Target, a guanylate cyclase domain-containing protein from Bradyrhizobium sp. LMTR 3: MGDGVNVAARLEGINKNFGTTICISSNVAAAAGSDIVARPIRRVQVKGRQHEFMIYELLGIRDSSDPELAAAAGIERLCQMTRTASDHFERGDFDHAAQRYEEILRVFPQDPVAKSLLAMCSAMTRA

Starting minibinder, 64 residues: DEEEKKFEKSLKLLKVLFEIALKNGKLTEEDFDLIVIRPKDEDPEKEWEELKEEFKEELKKKKQ

Predicted starting complex, target first:
């Protein structure tokens, strides 16, 4: 059962690779649950570890009255669109994933995650 | 200066994340090592390492 291309990564480089600020594991995201605003990025193989990890971007604390903790306006839409794209990407449906990431970039043209994942979809499709 | 403000905001956010996750879920020490923050400069971030150690110690106390 080998799905798609696994990218070996060092943990300290993940934010640079995806243009994010804070990445967390799926276990941390699940533990915090609906109290946080987060979106999936992709599975990565971390150097020195045997298993793949699904990583998420942490974007805020849900319903916080503190503007430094609250997610920015529009972020829930970004997260929903990202989850849809990520579902396609992670099951290897790179054509549909690319379409979803392109839709993200039409609404959020500066989103570095969608830019990165769209490029990865293109590379996977050419292979 | 702008990178400093972003980093301080990130630490504040991660502190709240840790409080929520420790209260609600089952974490291990490895889970803290899989959290990555963008550094404010090229050197290791002492403040981030100190925050992680604080919460790893809280995790040990909750296991009692």
């Amino acid at each position: 059962m080998g799905d798609g291309v696994n990218v070996a990564a060092r943990l300290e480089g993940i934010n640079k690779n995806f243009g994010t600020t804070i990445c967390i594991s799926s276990n941390v995201a699940a533990a915090a649950g609906s109290d946080i605003v987060a979106r999936p990025i992709r599975r990565v193989q971390v150097k020195g570890r045997q298993h793949e990890f699904m990583i998420y971007e942490l974007l805020g604390i849900r319903d916080s009255s503190d503007p430094e903790l609250a997610a920015a306006a529009g972020i829930e839409r970004l997260c929903q669109m990202t989850r849809t794209a990520s579902d396609h990407f992670e099951r290897g449906d790179f054509d549909h994933a690319a379409q979803r990431y392109e839709e993200i970039l039409r609404v959020f043209p500066q989103d570095p995650v969608a830019k990165s994942l769209l490029a990865m979809c293109s590379a996977m499709t050419r292979a | 200066d702008e990178e400093e403000k972003k980093f301080e905001k990130s630490l504040k956010l991660l502190k709240v994340l840790f409080e929520i996750a420790l209260k609600n879920g089952k974490l291990t020490e490895e889970d803290f090592d899989l959290i990555v923050i963008r550094p404010k400069d090229e050197d290791p971030e002492k403040e981030w390492e100190e925050l992680k150690e604080e919460f790893k110690e809280e995790l040990k106390k909750k296991k009692q």

The site had two neighbouring parts. The binder's first helix lay across a largely hydrophobic target surface formed by Ile22, Val28, Ala31, Ala32, Ile36, Leu58, Ile61 and Leu69, with acidic Asp66 and Glu68 at one end. A short binder strand paired with the target strand at Thr21 and Cys23, and the segment leading into it reached the target's Phe53 and Arg49. All structures and binding effects here were computed, not measured. Mutations always refer to the binder, and each variant was compared with the best design so far, called the reference.

The first variant, V16T with R38K, ranked level with the starting design, which remained the reference. Thr16 still touched target Ile61 but no longer Leu69. Lys38 gave up the arginine's hydrogen bonds to the backbone of target Asn15 and Thr20 while keeping the main-chain pairing with Thr21, so those extra bonds appeared dispensable.

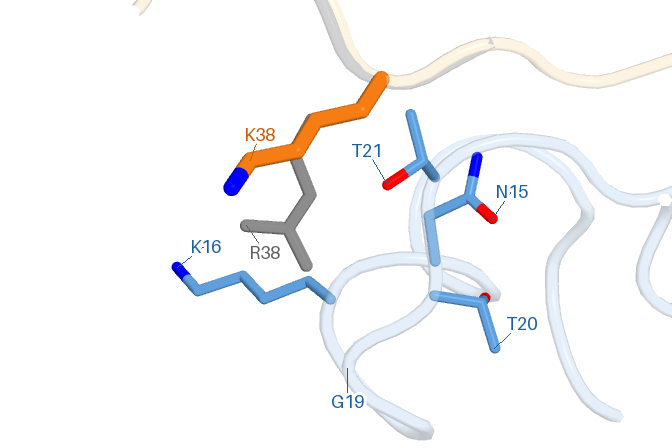
R38K near target Asn15, Thr20 and Thr21, with the old side chain gray, the new one orange and target residues blue. The close-ups each come from a single predicted structure, whose polar contacts are dashed; a bond that most other predictions lack is treated as absent in the text.

Combining K9I, L13M, V36K and R38K gave a design expected to be a stronger binder, and it became the reference. Ile9 and Met13 met the same target residues as their predecessors, Met13 lying among Ile22, Leu58, Gly60, Ile61 and Leu69. Lys36 kept its backbone bonds to target Asn15 and Cys23, and packed against Leu11 and Ile14 where valine had met Leu11 and Glu12. Lysine's long aliphatic stem may suit that hydrophobic pair, although no single mutation could be credited.

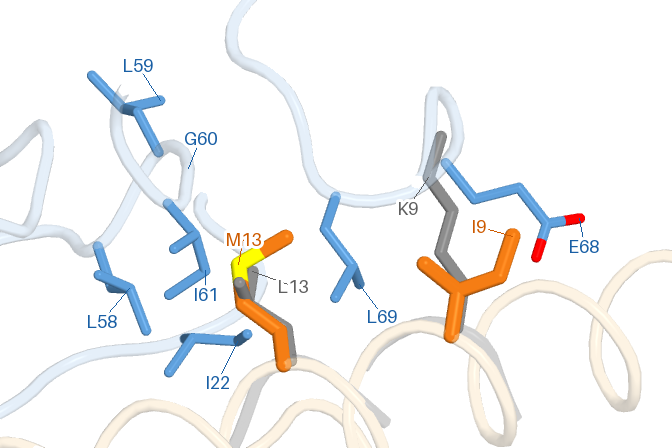
L13M and K9I with target Ile22, Leu58, Ile61, Glu68 and Leu69.

The variant carrying I20V, G25E, E30K and I37H ranked far lower. Lys30 still touched target Arg49, but a salt bridge had become a meeting of like charges, a plausible cost. Val20 retained target Ala32 and Asp35, His37 settled against Ile22, and Glu25 found no lasting partner. The salt bridge from binder Lys12 to target Asp66 also disappeared.

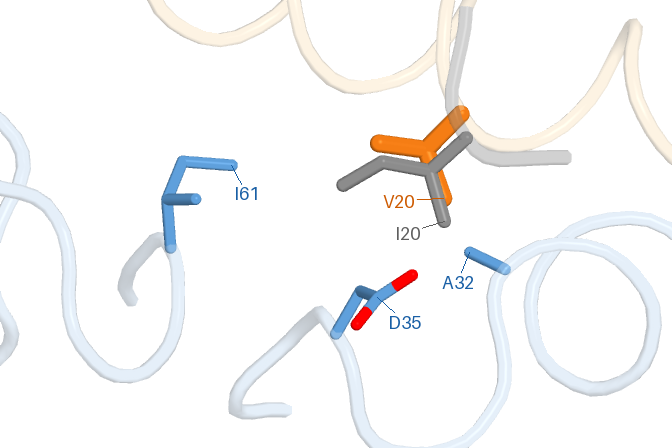
I20V beside target Ala32, Asp35 and Ile61.

With K12R, M13I, E19D and G25A, the design was expected to be a weaker binder. Arg12 preserved the salt bridges to target Asp66 and Glu68, Asp19 stayed off the target, and Ala25 picked up Ala31. Ile13 lost target Gly60, perhaps because a side chain branched near the backbone fitted this patch less well.

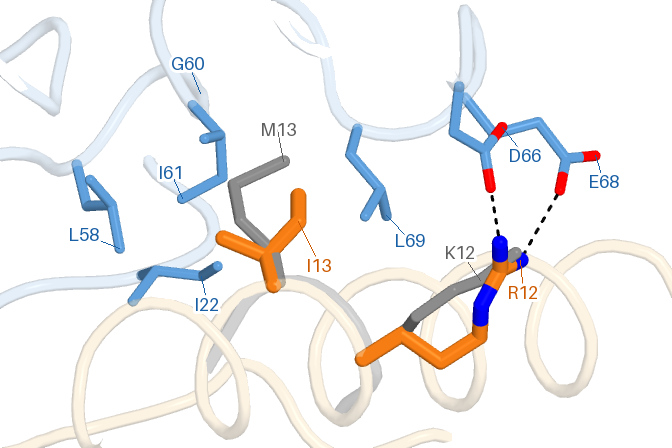
M13I and K12R with target Ile22, Gly60, Ile61, Asp66 and Glu68.

G25Y together with K36V ranked lower. Tyr25 made no stable contact, and the restored valine traded target Ile14 for Glu12. This was consistent with a benefit from Lys36, but replacing a loop glycine, which can adopt backbone angles unfavorable to other residues, could also have been responsible.

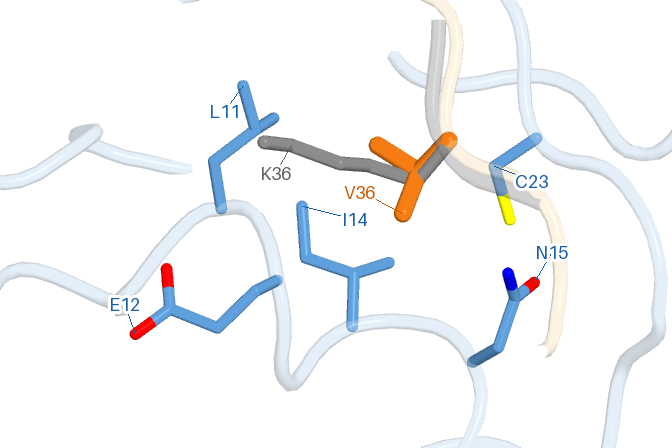
K36V near target Leu11, Glu12, Ile14 and Cys23.

The pair M13L and L34D left the ranking essentially unchanged, and the reference was kept. Leu13 covered most of methionine's patch, apart from target Leu58. Asp34 left target Ser25 and Val46, but touched Leu11 and Phe53 and formed a salt bridge with Arg49. Charge pairing may have made up for the lost hydrophobic packing.

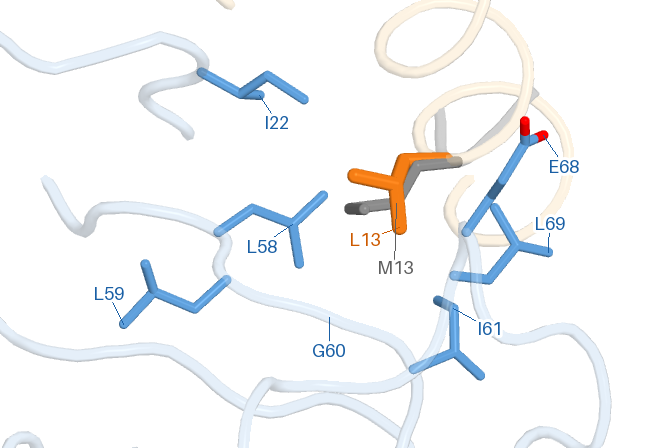
M13L among target Ile22, Leu58, Gly60, Ile61 and Leu69.

A weaker binder was expected from I9T plus L17A. Thr9 stayed against target Glu68. Leu17 had reached Ile24, Val28, Ile36 and Leu58 on the target, whereas alanine touched only Leu58, probably leaving this hydrophobic hollow underfilled.

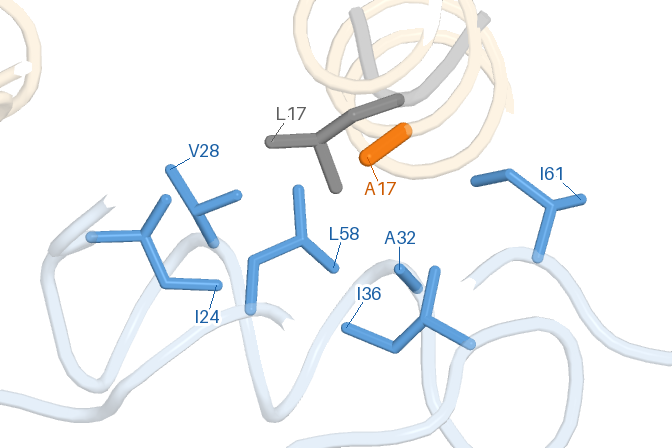
L17A facing target Ile24, Val28, Ile36 and Leu58.

V16P and D31S together ranked much lower. Pro16 still met target Ile61, but proline lacks the amide hydrogen that a helix needs, and a distortion could explain why neighbouring Leu17 lost target Leu58. Ser31 also gave up the aspartate's hydrogen bond to target Asn27 and only grazed Val28.

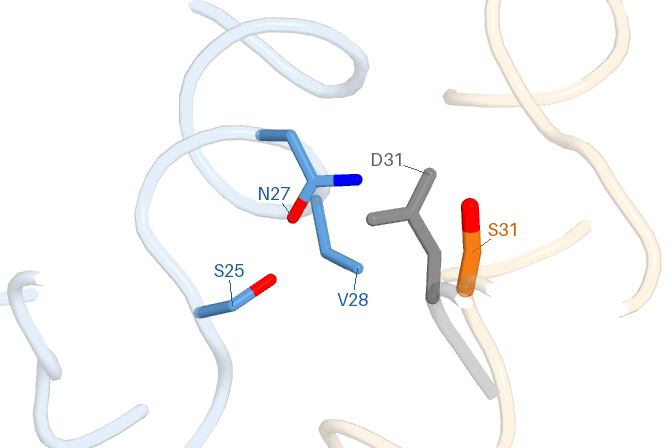
D31S beside target Ser25, Asn27 and Val28.

The set V16I, L17I, I37D and K38R was expected to be a much weaker binder. Ile16 stayed on target Ile61, while Ile17 left Ile24 and Val28 and picked up Ile61. Asp37 barely reached the target, and Arg38 lost the backbone pairing with target Thr21. Since arginine had made that pairing in the starting design, the likelier cause of its loss was Asp37, a poor strand former.

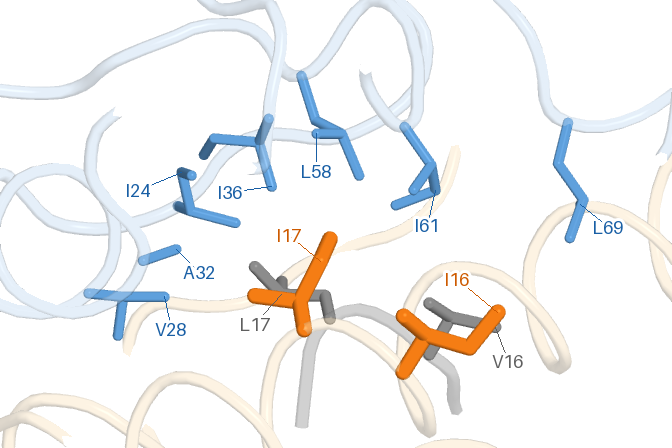
L17I and V16I with target Ile24, Val28, Ile36, Leu58 and Ile61.

The ranking also fell sharply with K12I, V16E, I35F and K38N. Ile12 could not form salt bridges to target Asp66 and Glu68, and Glu16 placed a charge against hydrophobic Ile61 and Leu69; either could have been costly. Phe35 added target Val28 to its contact with Ile24, while Asn38 kept only the backbone pairing with Thr21.

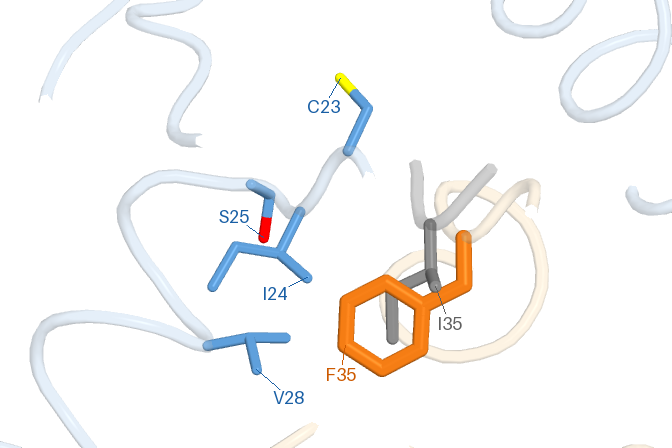
I35F near target Cys23, Ile24 and Val28.

S10E with K38F ranked far below the reference. Glu10 remained against target Ile22, a poor partner for a carboxylate. Phe38 lost its hold on target Thr21, and binder Lys36 lost both Ile14 and its backbone bond to Asn15, suggesting that the end of the strand had loosened.

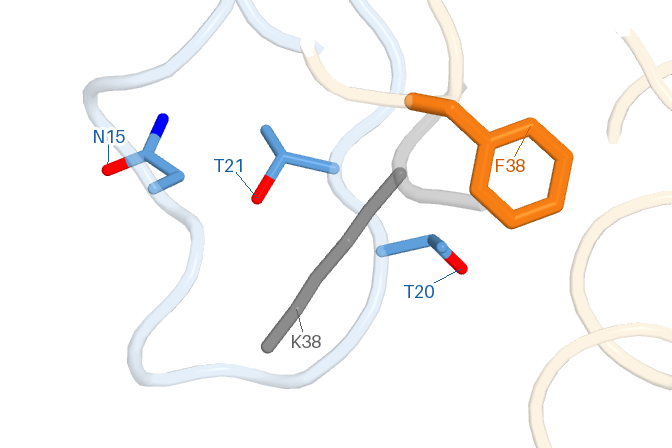
K38F beside target Asn15, Thr20 and Thr21.

A21L and I37V produced a design expected to be a stronger binder, and both were carried into the new reference. Ala21 had touched only target Ala31, whereas leucine spanned Ala31 and Ala32, whose small side chains plausibly left room for a larger partner. Val37, like isoleucine, only brushed the target. Binder Leu34 gained a backbone bond with target Ser25, although Leu17 drew away from Ile36 and Leu58.

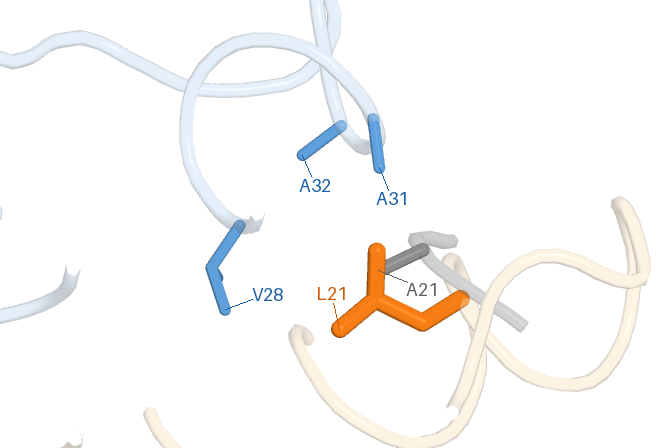
A21L against target Val28, Ala31 and Ala32.

Against this reference, S10D, K26I, L34V and I35M together ranked far lower. Asp10 put an acid against target Ile22, and Ile26 exchanged packing on Ala31 for a backbone bond to Asn27. Val34 touched target Leu11 but lost Val46 and the backbone bond with Ser25, while Met35 moved from Ile24 to Val28. The entry to the binder strand seemed to have been reseated less favorably.

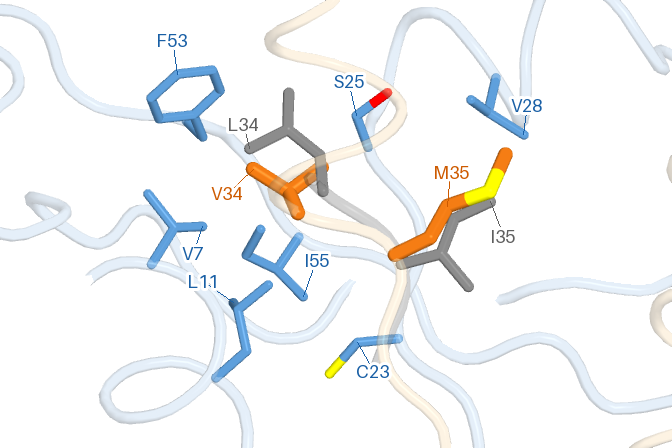
L34V and I35M with target Leu11, Ser25, Val28 and Phe53.

A much weaker binder was expected when K12R, M13I, L17A and L34G were combined. Arg12 again held both salt bridges, and Ile13 kept its patch except for target Leu59. Ala17 lost target Val28, and Gly34 retained the backbone bond with Ser25 but nothing on Val46 or Phe53. Removing two leucine side chains from the interface probably accounted for much of the drop.

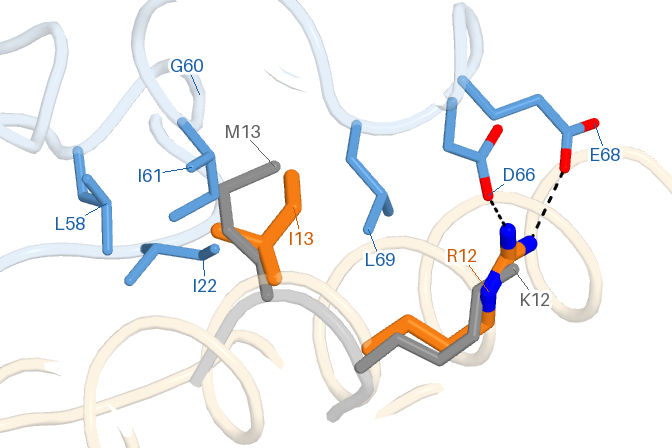
M13I and K12R near target Ile22, Leu58, Ile61, Asp66 and Glu68.

The variant with K12E, I20M, K26R and D33L ranked lower. Glu12 lost the salt bridges to target Asp66 and Glu68, and Leu33 lost the one to Arg49, so charge pairing suffered at both ends of the site. Met20 left target Ala32 for Ile36 and Ile61, and Arg26 left Ala31 for a backbone bond to Asn27, evidently without making up the difference.

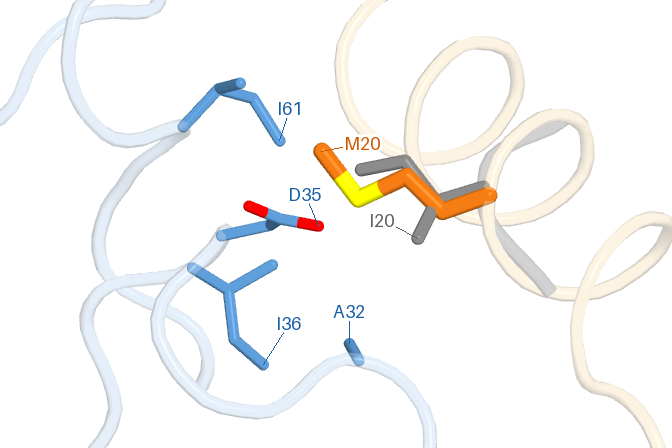
I20M among target Ala32, Asp35, Ile36 and Ile61.

V16T paired with L21A was expected to be a weaker binder. Thr16 kept target Ile61, but Ala21 lost Ala32. Binder Leu17 regained target Ile36 and Leu58, and Leu34 lost its backbone bond with Ser25, reversing shifts seen with A21L. Because V16T had earlier been part of a neutral variant and Val37 was still present, this pointed to Leu21 as the useful residue, without strictly isolating it.

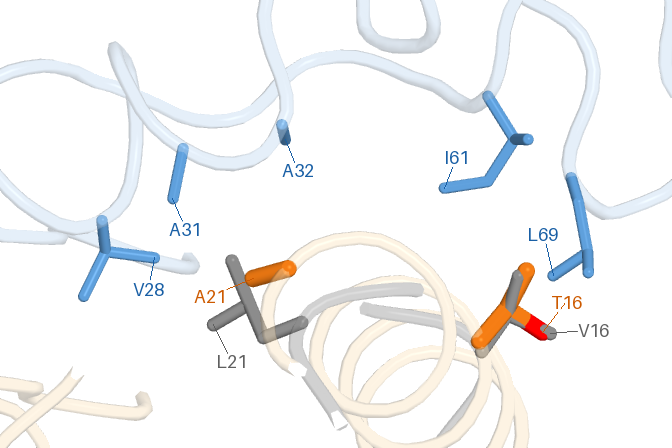
L21A and V16T with target Ala31, Ala32 and Ile61.

A lower rank followed from E30K and I35V. Val35 kept target Ile24 and added Val28, whereas Lys30 lost the salt bridge to Arg49 and all lasting contact with the target. The charge reversal was again the likelier cause.

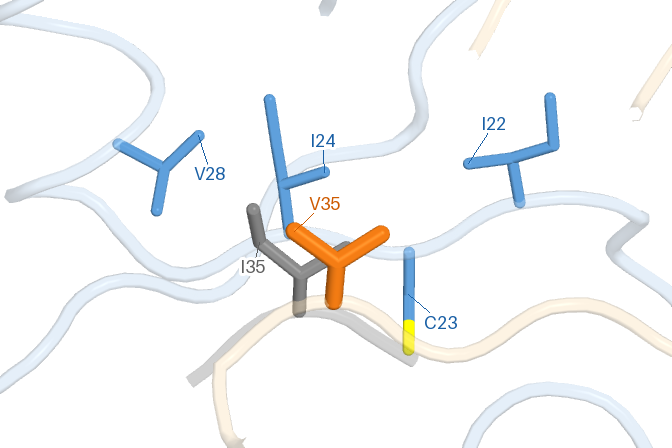
I35V beside target Ile22, Ile24 and Val28.

I20Q, E30R, L34A and K38D made a variant expected to be a far weaker binder. Gln20 lost target Ala32, Arg30 lost Arg49, and Ala34 no longer reached Val46 or Phe53. Asp38 kept the pairing with target Thr21 and touched Asn15, so the contacts pointed more to the other mutations.

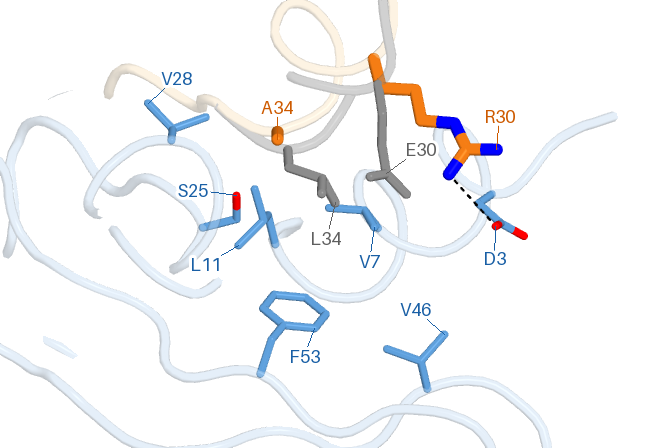
L34A and E30R with target Leu11, Ser25, Val46 and Phe53.

The best design overall was the reference established by A21L and I37V, which also carried K9I, L13M, V36K and R38K. It ranked far above the start, and its interface was predicted with confidence.

Final sequence: DEEEKKFEISLKMLKVLFEILLKNGKLTEEDFDLIKVKPKDEDPEKEWEELKEEFKEELKKKKQ

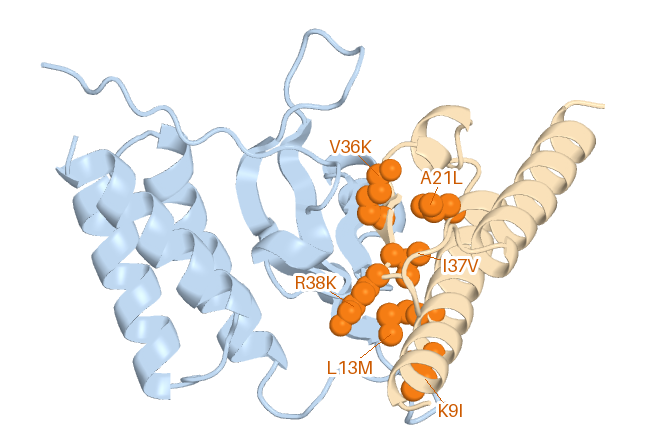
The final complex, with the target pale blue, the binder pale orange and side chains that differ from the start as orange spheres.

Because mutations always came in groups, the preferences at individual positions remained inferences. Along the first helix, the predictions favored hydrophobic side chains: methionine or leucine at binder position 13 for the target patch from Ile22 to Ile61 and Leu69, leucine at 17 against Val28, and Ile20 and Leu21 over Ala31 and Ala32. Around them, they favored complementary charges, with a basic residue at binder 12 for target Asp66 and Glu68, and acids at 30 and 33 for Arg49.

At binder position 34, the predictions favored leucine against target Val46 and Phe53, while aspartate paired with Arg49 appeared tolerable. They also favored an intact strand bonded to target Cys23 and Thr21, with Ile35 on Ile24, Lys36 along Leu11 and Ile14, valine or isoleucine at 37, and lysine or arginine at 38. The changes to avoid, judging by the lower-ranked variants, were acids at binder positions 10 and 12, basic residues at 30, proline within the helix, smaller nonpolar side chains at 17, 21 or 34, replacement of Gly25, and anything that loosened the strand pairing.